# Designing a minibinder against the ribonuclease VapC

A lone histidine is the only aromatic residue on this patch of VapC, a ribonuclease from Pseudomonadota. The rest of the site mixes leucines, prolines, small residues and charged side chains, mostly on helices and loops.

Target sequence: MKVVLDTNVLSELVKPTPNASVSQMILDAPVGSLFASEVTRYELRYGALMHPRPEHLWARIQALILPIPTWLNVTAEISERTAVIAAALDRRGLPIGAIDPFIAATALVLGCPVVTRNVRHFEIIDGLQVIDWHLER

Starting minibinder, 94 residues: MYEYYDEFLEKYEKIKDLSAEAEDLFVKLFRAHILAKGRRKFYEGAKKDKDASGKEIADLLSAYEFYKDKFIKFLEKNKEKVKELEEIVKKNFN

Here is the predicted structure of the unmutated complex.
Amino acid sequence: MKVVLDTNVLSELVKPTPNASVSQMILDAPVGSLFASEVTRYELRYGALMHPRPEHLWARIQALILPIPTWLNVTAEISERTAVIAAALDRRGLPIGAIDPFIAATALVLGCPVVTRNVRHFEIIDGLQVIDWHLER
Amino acid sequence: MYEYYDEFLEKYEKIKDLSAEAEDLFVKLFRAHILAKGRRKFYEGAKKDKDASGKEIADLLSAYEFYKDKFIKFLEKNKEKVKELEEIVKKNFN
């Protein structure tokens, strides 16, 4: 089963000891099943640049996060779907920020679930399956 | 940072008969290494909170040893075809 990993799930990997459920799900995942959007790479890089020790955190991200998923470009199809999602949510008064619609659109275009801790942001998007690996046993 | 992973992918692409199994075993060993051992250089000397991290670390190390053993056994069964991959394992997974 393919999945798109949200930034908050991947961020688990830079902790001294990652969450046990997240670690197990990564270990057991089939080859070629773990995906992340390049917008998540943007978020990780930006977060490192804003950190008190930017180079130290970025080195951890490069060693511990970047090698895990297959990284997906934001295509024209994903950009179009992102705009549709974001506009629909804005009209409902339920905006989820600038980035989460890109992650949702990526999962929808791939036809797979998003894995996230921020379930409330993604569960309101029609047709999107949402998984929280921190809650798996 | 993991140049041996790129080296593995290059050499693995040339071994079509074994590519799917070799890739699966290597990727799982690679993930287990990252989760268990590759992180040590970023957190060495701090090993606090030994109650929770002790068991979690032991479980991760067991997974690493398990996948390492599986990959080594695969290489031994197929050694004529996978000689270059065995060198990568010896060099990067102790």
């Amino acid at each position: 089963m393919k999945v798109v990993l949200d930034t908050n799930v991947l961020s688990e990997l830079v902790k001294p000891t990652p969450n046990a459920s997240v670690s197990q799900m990564i270990l057991d995942a089939p080859v070629g099943s773990l995906f992340a959007s390049e917008v998540t790479r943007y978020e990780l890089r930006y977060g490192a640049l804003m950190h008190p020790r930017p180079e130290h955190l970025w080195a951890r991200i490069q060693a511990l996060i970047l090698p895990i998923p297959t990284w997906l470009n934001v295509t024209a199809e994903i950009s179009e779907r992102t705009a549709v999602i974001a506009a629909a949510l804005d009209r409902r008064g339920l905006p989820i920020g600038a980035i989460d619609p890109f992650i949702a659109a990526t999962a929808l275009v791939l036809g797979c679930p998003v894995v996230t801790r921020n379930v409330r942001h993604f569960e309101i998007i029609d047709g999107l399956q949402v998984i929280d690996w921190h809650l798996e046993r | 940072m993991y140049e041996y992973y790129d080296e593995f992918l290059e050499k693995y692409e040339k071994i079509k008969d074994l590519s799917a199994e070799a890739e699966d075993l290597f990727v799982k060993l690679f993930r287990a290494h990252i989760l268990a051992k590759g992180r040590r250089k970023f957190y060495e000397g701090a090993k606090k909170d030994k109650d929770a991290s002790g068991k979690e670390i032991a479980d991760l190390l067991s997974a690493y040893e398990f996948y390492k053993d599986k990959f080594i056994k695969f290489l031994e069964k197929n050694k004529e075809k996978v000689k270059e991959l065995e060198e990568i394992v010896k060099k990067n997974f102790n």

The starting binder meets the target mainly through its second helix, and each round tests changes on the current lead, the best design so far. All structures and binding outcomes here are predicted by computation, and none has been measured.

Round 1. Q: What does I57V+L60I do in binder helix 3, where I57 grazes target T17 and L60 grazes target S23? A: It scores about level with the starting design, which stays. Binder I60 now rests on target P18, and V57 brushes target P16 and T17. Some helix 2 contacts disappear, perhaps offsetting that gain.

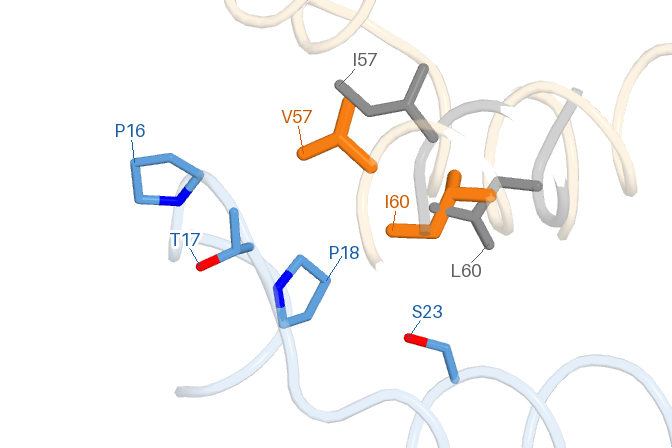
I57V+L60I near target P16, T17, P18 and S23, with old side chains gray, new ones orange and target residues blue. Each close-up shows one of several predicted models, with close polar atoms joined by dashes; some don't hold up in repeat predictions, and the text doesn't count them.

Round 2. Q: Binder A63, in helix 3, lightly touches target L27, so what follows from A63S? A: The result is essentially a tie, and alanine stays. Serine makes the same glancing contact, and its hydroxyl appears to find no partner on the target.

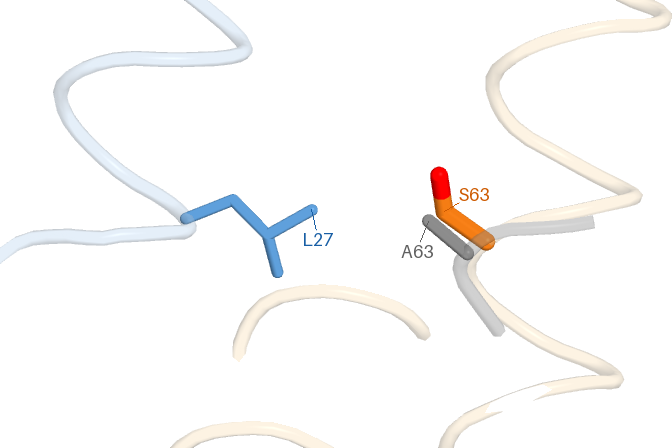
A63S beside target L27.

Round 3. Q: In binder helix 2, R31 hydrogen-bonds to the backbone of target I26 and A29, while F42 lies against target A59, R60, A63 and L64. How does R31Y+F42M fare? A: It scores far below the current lead, with no reliable placement on the target. Tyrosine cannot reproduce arginine's array of hydrogen-bond donors, and methionine lacks phenylalanine's flat face. Either loss could be responsible.

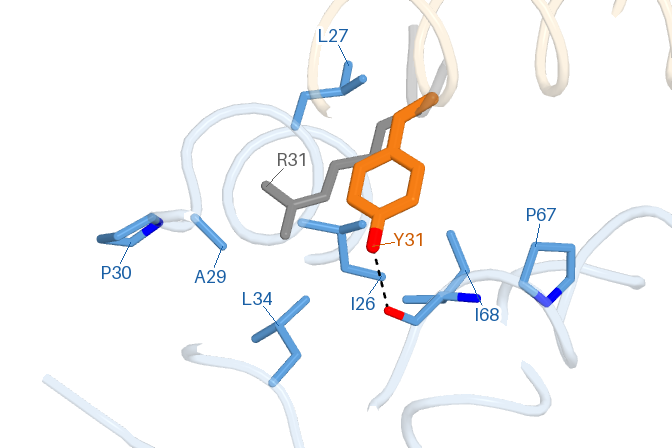
R31Y among target I26, L27, A29 and P30.

Round 4. Q: What about D24S+R31M, which replaces that arginine along with a helix 2 aspartate resting on target V31? A: This pair lands far below the current lead, and its binding position is uncertain. Methionine is long and flexible, but its side chain cannot donate hydrogen bonds to backbone carbonyls. That is a plausible cause, though D24S may contribute.

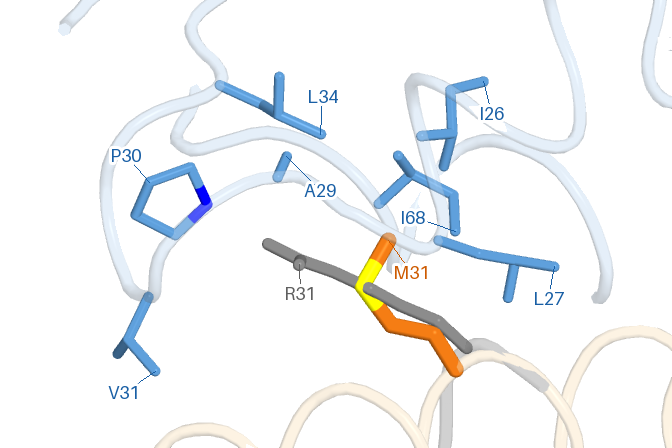
R31M near target I26, L27, A29 and V31.

Round 5. Q: Binder Y2, in helix 1, contacts target A63 and P67, and binder I34, in helix 2, contacts target L64, P67 and I68. What does Y2W+I34V do? A: It scores on a par with the current lead and is not kept. Tryptophan preserves tyrosine's contacts, including a hydrogen bond to the target A63 backbone. The shorter valine loses target P67, apparently at little cost.

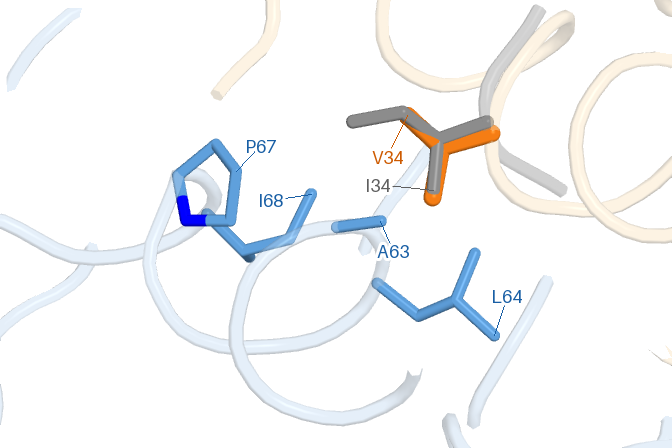
I34V beside target A63, L64, P67 and I68.

Round 6. Q: What happens when F30Y adds a hydroxyl to the helix 2 ring lying against target P67? A: The score hardly moves, so phenylalanine stays. Tyrosine meets the same proline, suggesting that the shared ring is what makes this contact.

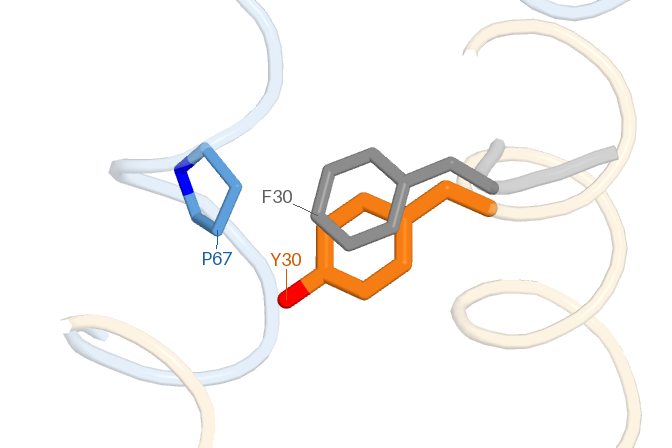
F30Y against target P67.

Round 7. Q: Binder K70, in helix 3, has no consistent contact with the target. What comes of K70L? A: It scores far above the current lead and takes its place. Leucine settles against target L27, and the binder shifts. Binder R31 also packs against that leucine, D24 gains a hydrogen bond to the target V31 backbone, and K28 meets target D28, while Y2 loses its contacts. Covering a hydrophobic target residue with a nonpolar side chain probably favors the new arrangement.

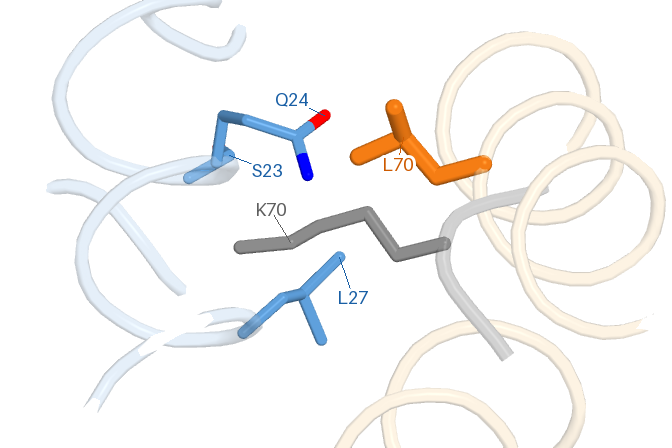
K70L near target S23, Q24 and L27, with the old binder laid onto the new pose.

Round 8. Q: Binder L35 now touches target L13, L27 and L64, while binder Y67 lies on target P18 and S23 and hydrogen-bonds to the serine. How does L35I+Y67F compare? A: It falls far below the current lead, and no dependable complex emerges. Isoleucine branches closer to the backbone and may fit poorly among the leucines, while phenylalanine lacks the bonding hydroxyl. This round cannot separate the two effects.

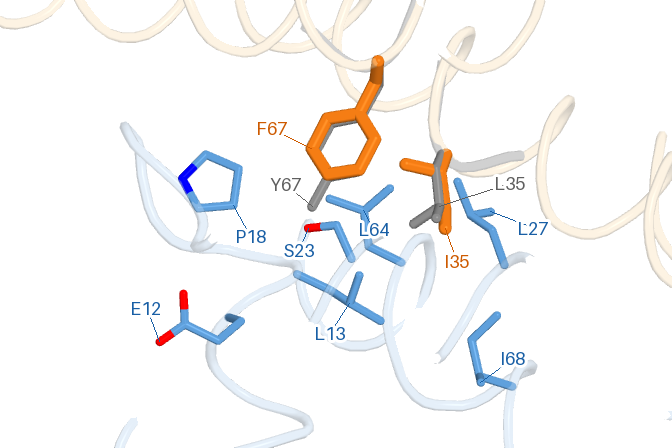
L35I+Y67F among target L13, P18, S23, L27 and L64.

Round 9. Q: What does D24S do alone, now that the aspartate both packs against target V31 and bonds to its backbone? A: The design scores below the current lead. Serine only skims that valine and the hydrogen bond is gone, probably because the shorter side chain cannot reach.

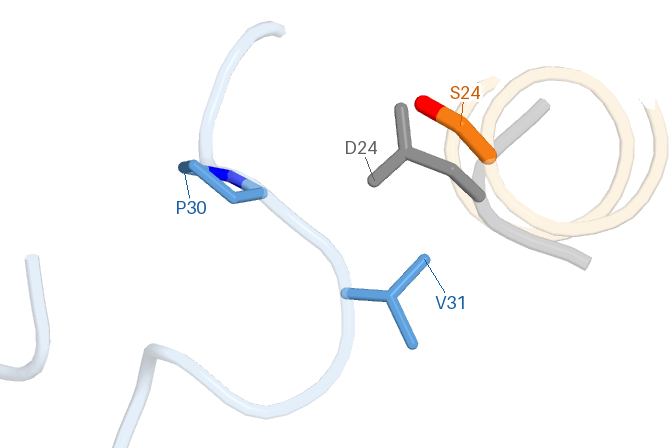
D24S beside target P30 and V31.

Round 10. Q: Binder R39, in helix 2, bonds to the backbone of target L13 and K15, and binder A52, in a loop, grazes target R53. What is the effect of R39S+A52S? A: The pair scores above the current lead, and both changes carry forward. Binder S39 gives up the backbone bonds, but S52 hydrogen-bonds to target R53. Binder E56 also meets that arginine, D49 bonds to target H56, and R31 adds a bond to the target L27 backbone. These contacts may outweigh the losses, though neither change can be credited alone.

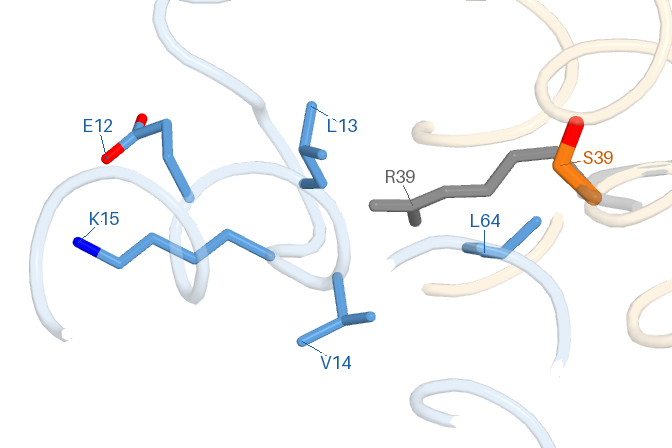
R39S near target L13, V14, K15 and L64.

Round 11. Q: Binder A63 now sits against target P16, with a hydrogen bond joining their backbones. What does A63S do in this setting? A: It scores far below the current lead. The binder shifts, leaving serine brushing target L27. Binder D24 loses target V31, and Y2 regains earlier contacts. The snug fit against proline probably cannot accommodate a hydroxyl that was harmless in the looser setting of round 2.

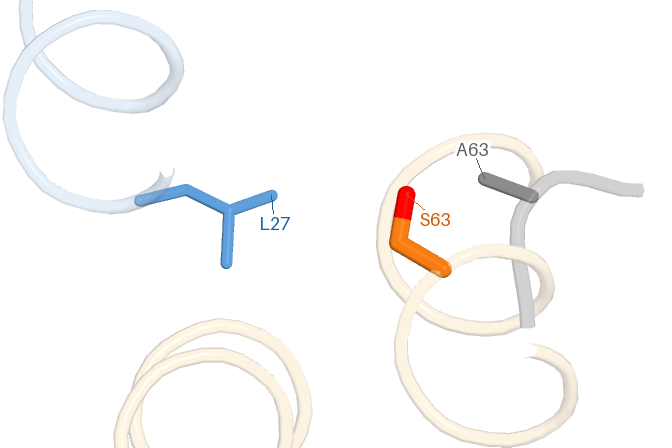
A63S near target L27, with the old binder laid onto the new pose.

Round 12. Q: How does I34V fare by itself, with the isoleucine resting on target P67? A: It roughly matches the current lead, which stays. Valine makes only faint contact with target A63 and L64, so the proline contact seems dispensable here.

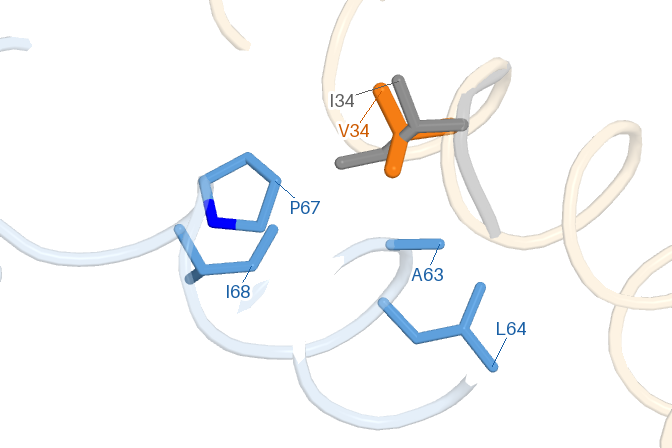
I34V near target A63, L64, P67 and I68.

Round 13. Q: Binder R31 bonds to the backbone of target I26, L27 and A29, while S39 just reaches target L64. What follows from R31L+S39Y? A: The score drops far below that of the current lead, and the binder has no convincing position. Leucine cannot supply arginine's hydrogen bonds, and tyrosine's rigid ring may fit badly where arginine and serine both fit. Either could explain the drop.

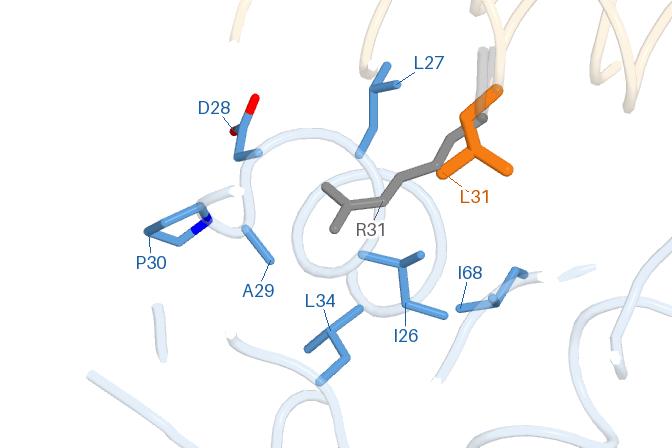
R31L among target I26, L27, D28 and A29.

Round 14. Q: Binder D24 and, in helix 3, S62 hydrogen-bond to the backbone of target V31 and P16 respectively. What does D24F+S62Y bring? A: It comes in below the current lead. Phenylalanine spreads over target D28, P30 and V31, and tyrosine over target T17 and P18. Both hydrogen bonds vanish, as does the one between binder A63 and target P16, and the added packing apparently fails to compensate.

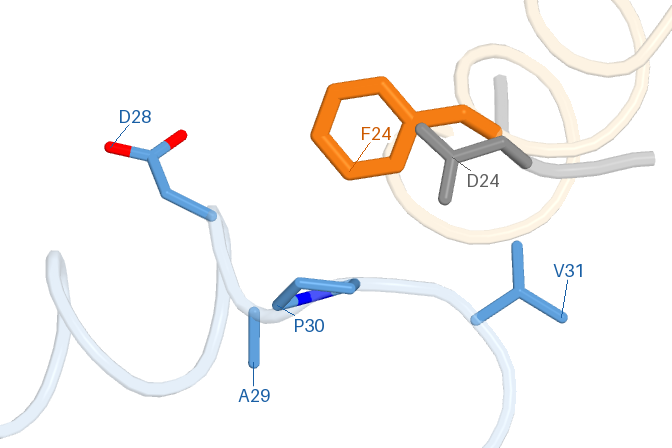
D24F beside target D28, A29, P30 and V31.

Round 15. Q: What if I34T puts a polar side chain where isoleucine meets target P67? A: It scores about even with the current lead and is not adopted. Threonine grazes target A63 and L64. The bond from binder S52 to target R53 also disappears, which the local contacts do not explain.

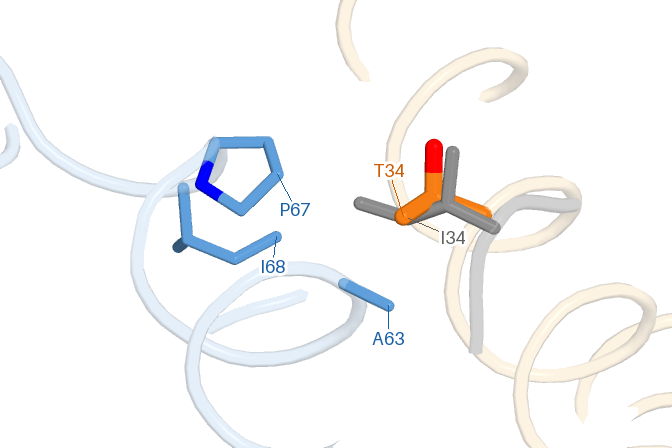
I34T near target A63, P67 and I68.

Round 16. Q: How does I34L do, moving the branch point of the same side chain beside target P67? A: The two designs score much alike, and isoleucine stays. Leucine reaches target P67 and I68 without clear benefit, suggesting that packing at this position matters little.

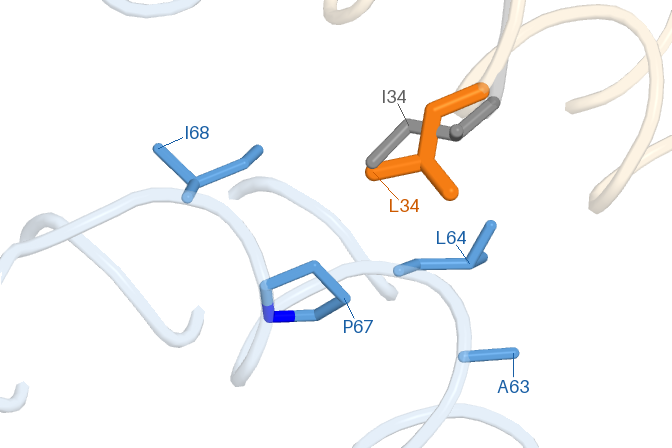
I34L beside target A63, L64, P67 and I68.

The best design overall comes from round 10. It carries R39S+A52S+K70L, scores far above the start and has a confidently predicted interface.

Final sequence: MYEYYDEFLEKYEKIKDLSAEAEDLFVKLFRAHILAKGSRKFYEGAKKDKDSSGKEIADLLSAYEFYKDLFIKFLEKNKEKVKELEEIVKKNFN

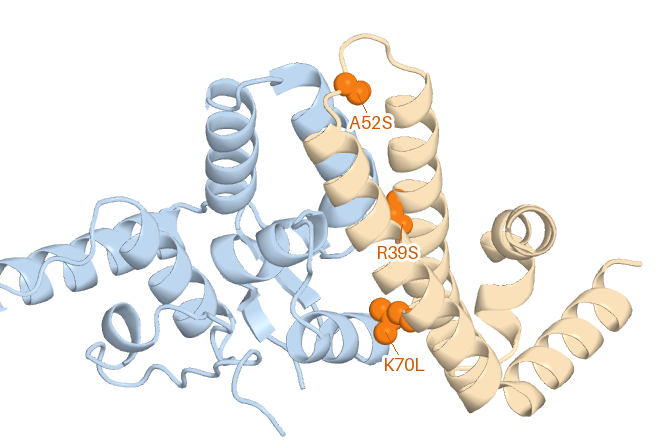
The final complex, with the target pale blue, the binder pale orange and the side chains changed by R39S+A52S+K70L as orange spheres.

What does VapC want from a binder? The predictions most clearly favor hydrophobic cover for target L27, supplied by leucine at binder position 70 alongside F74. They also favor hydrogen bonds to the target backbone from I26 to V31, made by binder D24 and R31. Every design lacking that arginine scores far lower, although each also carries a second change.

Near target P16 and P18, the models prefer alanine at binder position 63, with S62 and Y67 offering hydroxyls to the target backbone. Binder L35 and F42 provide nonpolar packing along the target helix from A59 to L64, while binder D49, S52 and E56 give target R53 acidic and polar partners. Apart from position 63, the case for these residues rests on paired changes or contacts alone.

Binder position 34 is forgiving, accepting valine, threonine or leucine. The predictions argue against trading hydrogen bonds to the target backbone for bulk, shortening binder D24, or adding a hydroxyl at binder position 63 once it sits against target P16.